Notes on a minibinder for deoxyuridine 5'-triphosphate nucleotidohydrolase

The target is deoxyuridine 5'-triphosphate nucleotidohydrolase: MSTSLAVVRLDPDLPLPSRAHDGDAGVDLYSAQDVELGPGERALVPTGVAVAIPHGMVGLIHPRSGLAARVGLSIVNTPGTVDAGYRGEIKVCLINLDTSTPITIGRGDRIAQLLVQRVELPELVEVTSFDEAGLADTTRGDGGYGSSGGHASL

Starting binder: SAYADSMRRVAAQVDNRWYRYFDEGGSLADVDGHYQRIYDDIVAMLDRADLTPAQRADLLAIARRQLTNFKKAFELYVAAQQQ

In silico complex, binder last:
């Protein structure tokens, strides 16, 4: 009944990803290497782990909220997508958004968080228009006069 | 392993106590004392762990880097609030 995530520590000296507090959405990922990011610089940083995301789920790589806001550390492609079929090392493309202060990242620093959630993989069905398909937009209480414009009803 | 477990514990000590310091309105006047109290607690924790001298030295370096990063972030945060 419980969902589990298979994890391989490719770098066995790093901690296994874990939640800092019960109920946290993400598990913390550690940096496997030292790196310095000058202002505006980015680097692809290995985490020393690989995961087997279950079918019907996706992994999302997010910045850590507290540290990121305080020093301007972010992730170029946040949320970074980890597909259910990916078995390689998780790498995080970190970026320093600060305009003047470098960021020093060391091996063993927590640099990102991994969230795993359910995801629908719908088949895409093309339509000519939403009106023709019976999927016209709905008005949210602005008088109901969006007969042709739809959007203005908001 | 004791090394990996200690690394996790170092990170938790640093994060939890610095986030609390931010949230509870810690002061610049006490910031060096706050740093030192966390560091001293980490030293004591690592002395009880089953670590080689090289592993202990490495984890203390990690702790100092993490503490320094949070101190810098706190100093920038306080400076921004006084603008």
């Amino acid at each position: 009944m419980s969902t589990s995530l298979a994890v391989v520590r490719l770098d066995p000296d790093l901690p296994l990803p874990s939640r800092a507090h019960d109920g946290d959405a993400g598990v913390d990922l550690y940096s496997a290497q030292d790196v310095e990011l000058g202002p505006g610089e980015r680097a692809l940083v290995p985490t020393g782990v690989a995961v087997a995301i279950p079918h019907g789920m996706v992994g999302l790589i997010h910045p850590r909220s507290g540290l990121a806001a305080r020093v301007g550390l972010s992730i170029v492609n946040t949320p970074g997508t980890v597909d259910a079929g990916y078995r390689g090392e998780i790498k995080v493309c970190l970026i320093n958004l600060d305009t003047s202060t470098p960021i020093t990242i060391g091996r063993g620093d927590r640099i990102a968080q991994l969230l795993v959630q359910r995801v629908e993989l719908p088949e895409l069905v093309e339509v000519t228009s939403f009106d023709e398909a019976g999927l016209a937009d709905t008005t949210r209480g602005d008088g109901g006069y969006g007969s042709s414009g739809g959007h203005a009803s908001l | 392993s004791a090394y990996a477990d200690s690394m996790r514990r170092v990170a938790a000590q640093v994060d939890n106590r610095w986030y609390r310091y931010f949230d509870e309105g810690g002061s610049l006047a006490d910031v060096d004392g706050h740093y030192q109290r966390i560091y001293d607690d980490i030293v004591a924790m690592l002395d009880r762990a089953d670590l080689t001298p090289a592993q202990r030295a490495d984890l203390l370096a990690i702790a100092r880097r993490q503490l320094t990063n949070f101190k810098k972030a706190f100093e920038l945060y306080v400076a921004a609030q006084q603008q």

All structures and binding effects here are computed estimates that only experiments could confirm.

Round 1 makes three replacements in the binder's first helix: A to K at position 4, R to V at position 8 and A to L at position 11. With these, the binder is predicted to hold the target less firmly. Neither this variant nor the start has a reliable placement on the target, so contacts cannot explain the drop. The start remains the working design.

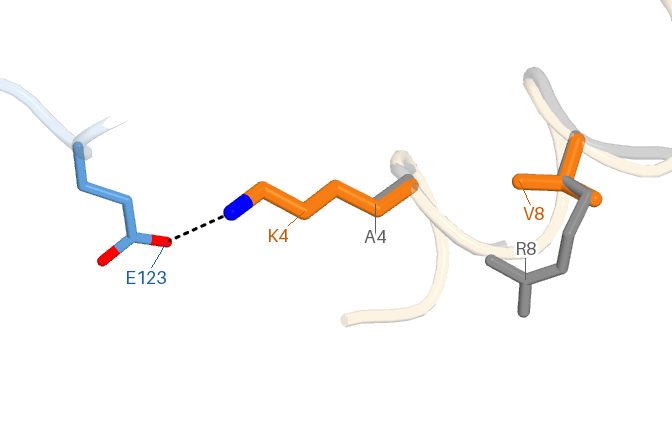
A to K at position 4 and R to V at position 8 near target E123, with the old binder overlaid on the new pose (old side chains gray, new orange, target residues blue). Throughout, dashed lines are the polar contacts of just the one model drawn; the text counts only contacts that most of the models share.

Round 2 combines D to L at position 15, in the first helix, with R to D at position 65 and A to E at position 73, in the third. Put simply, the modelled binder sticks less tightly. Its placement is again uncertain, and no single replacement can be blamed. All are dropped.

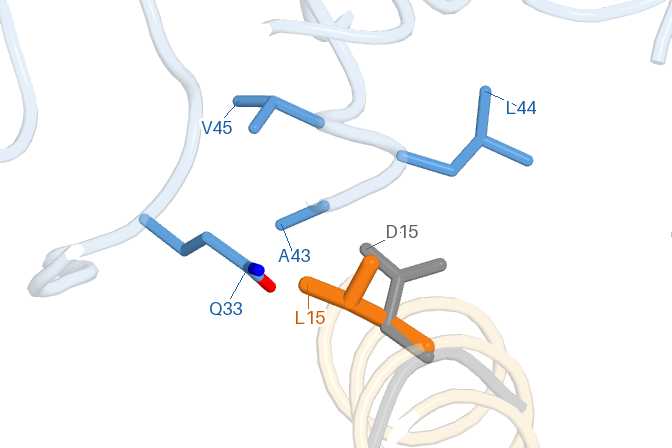
D to L at position 15 near target Q33, A43, L44 and V45, with the old binder overlaid on the new pose.

Round 3 gives the binder D to Y at position 15 alone, and it is expected to bind worse. There are no trustworthy contacts to read, though the result suggests that a small acid suits this position better than an aromatic ring. D15 stays.

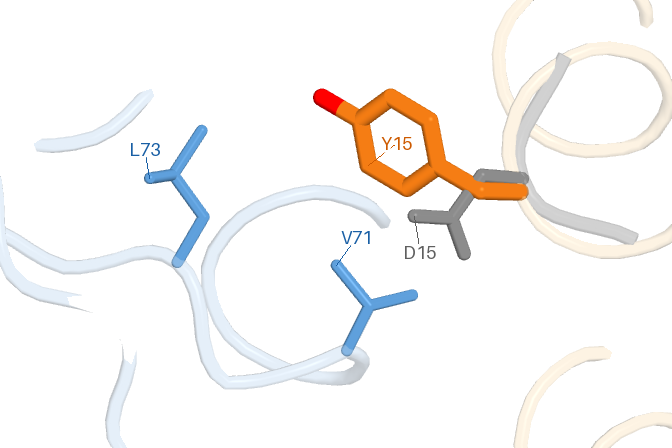
D to Y at position 15 near target V71 and L73, with the old binder overlaid on the new pose.

As for round 4, Y to L at position 19 in the first helix, predicted binding ends up about as before. Trading the ring for an aliphatic side chain leaves the binder's placement unresolved, and the working design is unchanged.

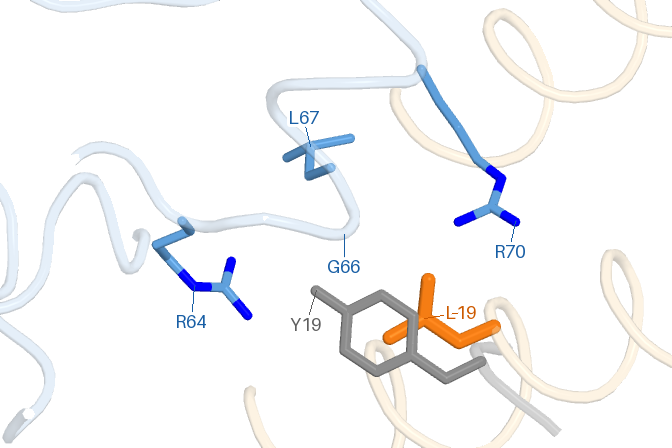
Y to L at position 19, with target R64, G66, L67 and R70.

With Y to D at position 19 in round 5, the binder is predicted to hold the target more firmly. It now settles into a defined pose, where D19 forms a salt bridge with R70 on a target helix. Since leucine made little difference, the gain probably comes from adding the carboxylate more than from removing the ring. D19 enters the working design.

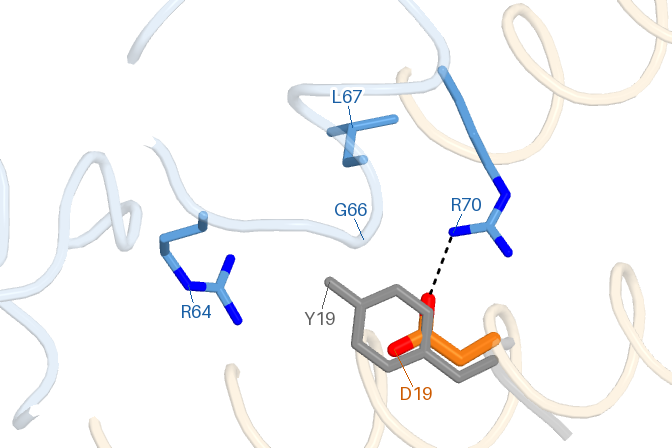
Y to D at position 19, with target R64, G66, L67 and R70.

In round 6, F to E at position 70 leaves the modelled binder sticking much as before. The binder's F70, on the third helix, rests against target L67. Glutamate instead pairs with target R70, while binder D23 loses its own bridge to that arginine. One charge pair seems simply to displace another, and F70 stays.

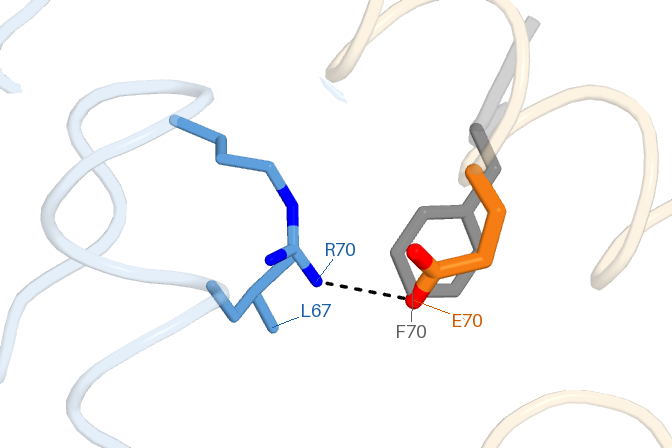
F to E at binder position 70, with target L67 and R70.

Given A to W at position 11 in round 7, the binder is expected to bind far worse. A11, on the first helix, lies against target R110 and hydrogen bonds to it through the binder backbone. With tryptophan, no dependable pose remains, plausibly because the bulky ring cannot fit where the chains approach so closely. A11 stays.

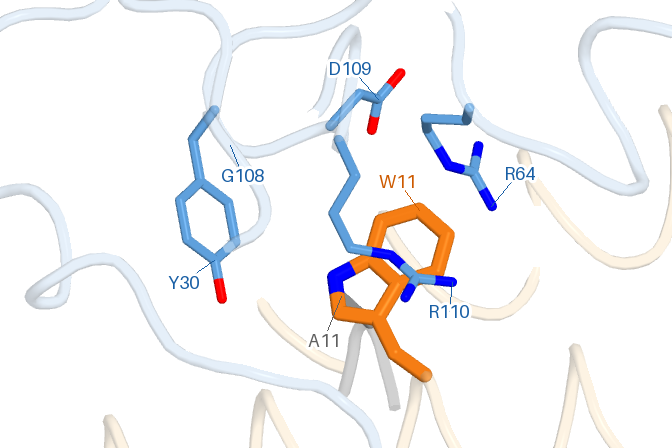
A to W at position 11, with target Y30, R64, G108, D109 and R110.

As for round 8, L to Q at position 76, the binder ends up with better computed binding. Both side chains only graze target T101 from the third helix, so the contacts do not explain the gain. Q76 is carried forward.

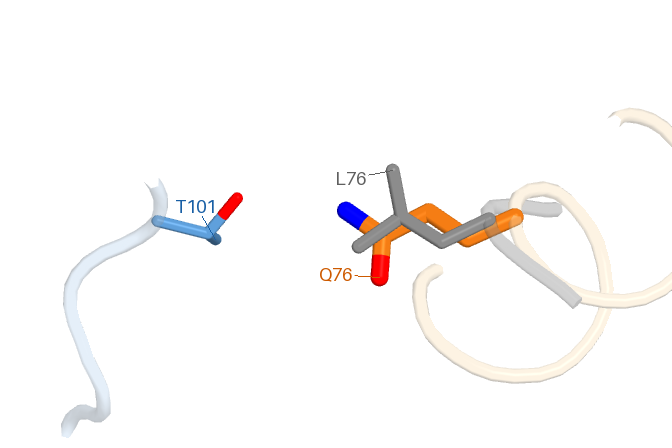
L to Q at position 76, with target T101.

With S to G at position 1 in round 9, the predicted hold is about as firm as before. The serine, in the binder's terminal loop, brushes target P12, and glycine makes no lasting contact. That touch appears dispensable, and the working design keeps S1.

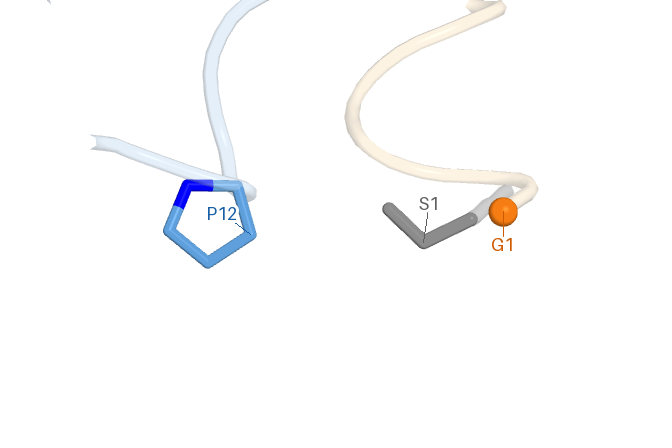
S to G at position 1, with target P12.

Round 10 is N to V at position 16. Put simply, the modelled binder sticks about as tightly as before. N16, on the first helix, only skims target H21, while valine has no consistent partner, so there seems little to lose. N16 stays.

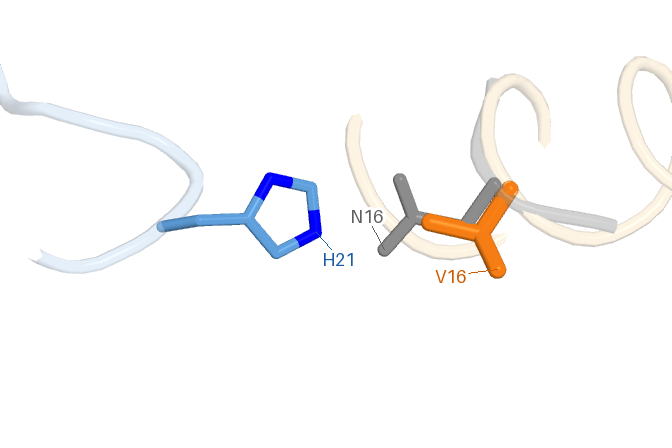
N to V at position 16, with target H21.

If the binder is given A to R at position 80, as in round 11, it is expected to bind better. Alanine, near the end of the third helix, makes no regular contact, whereas the long, positive arginine reaches target D98 and forms a salt bridge. This apparently outweighs the loss of the backbone hydrogen bond from binder A11 to target R110. R80 joins the working design.

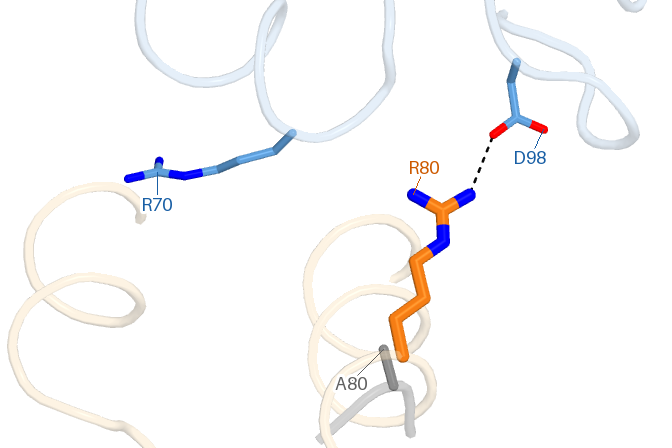
A to R at position 80, with target R70 and D98.

As for round 12, Y to Q at position 3, predicted binding ends up worse. The tyrosine, early in the first helix, lies against target D13, which glutamine hardly reaches. A broad ring probably covers this loop better than a slender polar chain. Y3 stays.

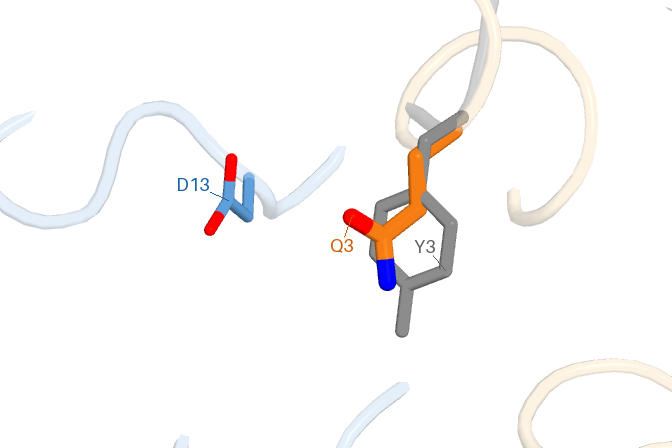
Y to Q at position 3, with target D13.

Round 13 combines D to Y at position 15, F to A at position 22 and D to E at position 23, all in the first helix. With these, the binder is predicted to hold the target far less firmly. Beforehand, D15 bridges target R64 and R110, while F22 leans on target R70 and D23 pairs with its charge. Afterward, the binder has no reliable placement. Losing D15 is a plausible cause given round 3, but the effects are not separated here. None is kept.

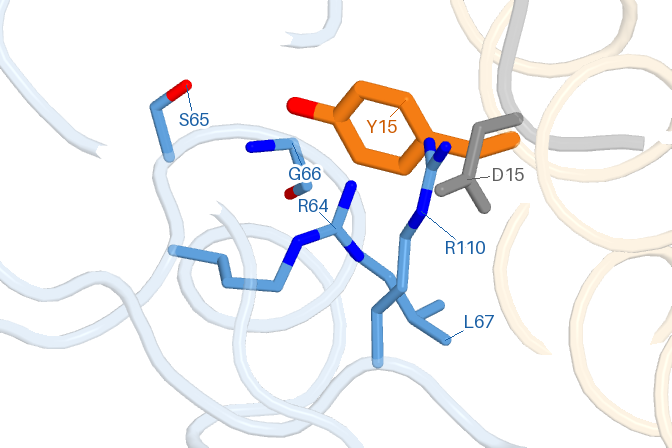
D to Y at position 15 near target R64, S65, G66, L67 and R110, with the variant overlaid on the earlier design's pose.

Round 14 brings R to G at position 8, F to A at position 22 and Q to D at position 66. Together they make the modelled binder stick more tightly. The local contacts do not explain this. R8 sits against target P15, while glycine only grazes P15 and Y30. A22 trades the ring's packing against target R70 for faint contact with L67 and R70. On the third helix, Q66 hydrogen bonds to target D109 and the backbone of G108, whereas D66 puts a negative charge beside the negative D109.

Elsewhere, binder A4 now meets target D13, binder N16 hydrogen bonds to target R110, and binder D19 settles against target G66. Lost are the packing of A11 against target R110, the bridge from D19 to target R70 and the hydrogen bond from N69 to the backbone of target T104. The binder may be seating itself better overall, but no one replacement earns the credit. All three enter the working design.

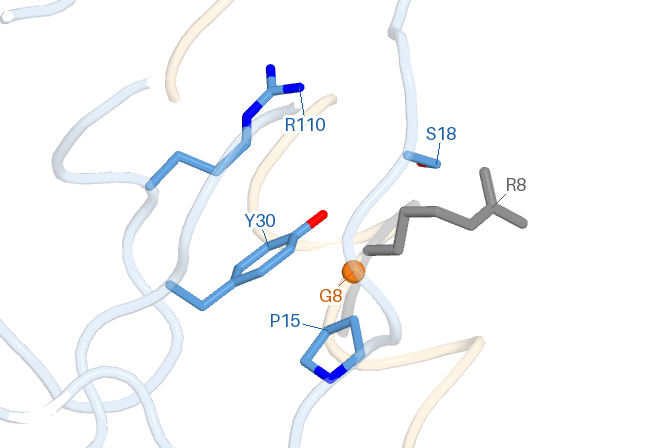
R to G at position 8, with target P15, S18, Y30 and R110.

Round 15 gives the binder D to Y at position 15, D to E at position 23 and Q to M at position 76, and it is expected to bind far worse. In the working design, D15 and D23 pair with the target's arginines, and Q76 now rests against target V71 and T101. The variant has no dependable pose. It shares its replacements at 15 and 23 with round 13, which casts suspicion on that pair without isolating either. All are dropped.

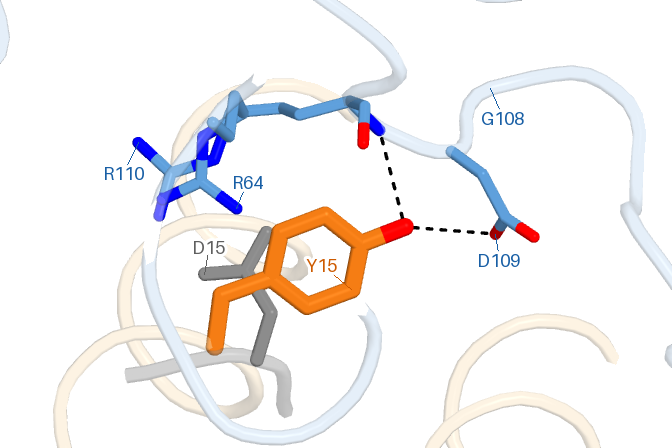
D to Y at position 15, with target R64, G108, D109 and R110.

As for round 16, D to W at position 23, computed binding ends up worse. Tryptophan lies against target R70 where aspartate formed a salt bridge. Binder D19 regains its bridge to R70, but this apparently does not compensate. Charge seems more useful than bulk here, and D23 stays.

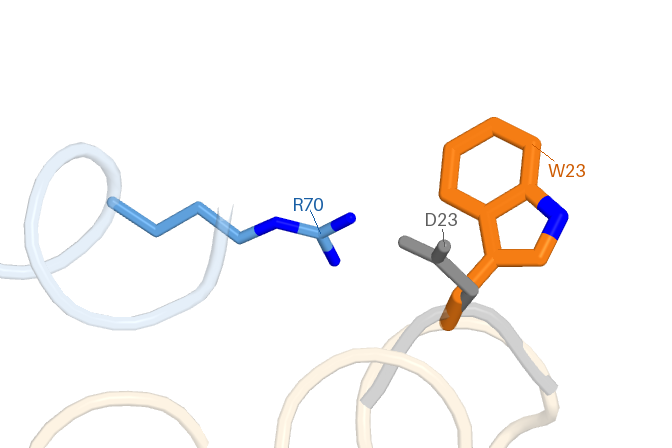
D to W at position 23, with target R70.

With N to D at position 16 in round 17, the binder is predicted to hold the target about as firmly. A hydrogen bond to target R110 becomes a salt bridge. Binder D15 already pairs with that arginine, so a second acid may have little to add. N16 stays.

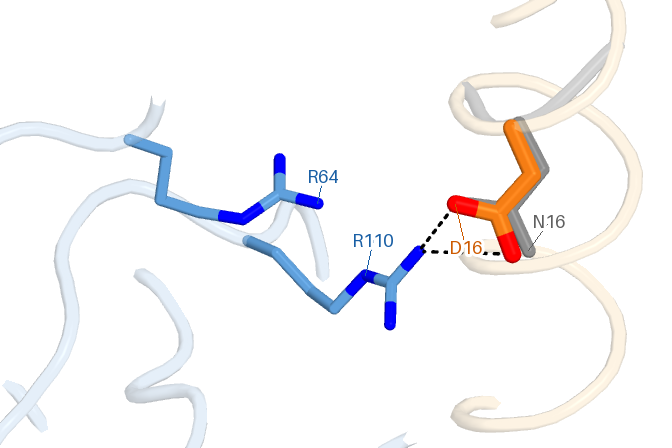
N to D at position 16, with target R64 and R110.

In round 18, Q to L at position 76 leaves the modelled binder sticking much as before. Both side chains fit against target V71 and T101, and binder R80 gains a hydrogen bond to target S100. This reverses round 8 without a matching loss, so glutamine's earlier advantage may depend on the surrounding design. Q76 stays.

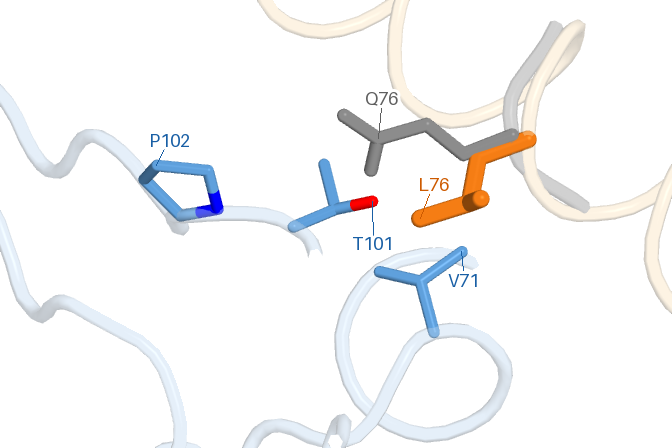
Q to L at position 76, with target V71, T101 and P102.

The best design overall is the working design from round 14: SAYADSMGRVAAQVDNRWDRYADEGGSLADVDGHYQRIYDDIVAMLDRADLTPAQRADLLAIARRDLTNFKKAFEQYVARQQQ

It carries G8, D19, A22, D66, Q76 and R80 in place of the starting residues. It is predicted to bind far better than the start, with a confidently modelled interface.

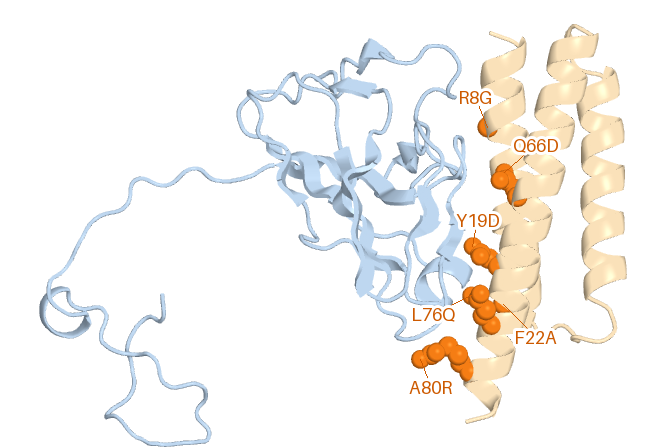
The whole final complex, with the target pale blue, the binder pale orange and side chains that differ from the start as orange spheres.

The predictions favor a first helix that offers short acidic and polar side chains to the target's arginines. Binder D15 pairs with target R64 and R110, and D23 with target R70. Position 16 serves target R110 about equally as asparagine or aspartate. Position 19 favors aspartate over tyrosine or leucine, and in the best design it sits against target G66 and hydrogen bonds to the backbone of L67. Earlier in that helix, the ring of Y3 and the small A4 cover target D13, while M7 lies against target L14, P15 and G108.

On the third helix, the predictions favor arginine facing the target's acids. Binder R80 reaches target D98, and R65, never varied alone, bridges target D34 and D109. Between them, binder N69, A73, Q76 and Y77 cover the patch formed by target L67, R70, V71, T101 and T104, with position 76 accepting glutamine or leucine. The predictions disfavor bulk at position 11, aromatic rings in place of the acids at 15 and 23, and trading the ring at position 3 for glutamine. Extra acids aimed at an arginine that already has a partner bring no clear predicted gain.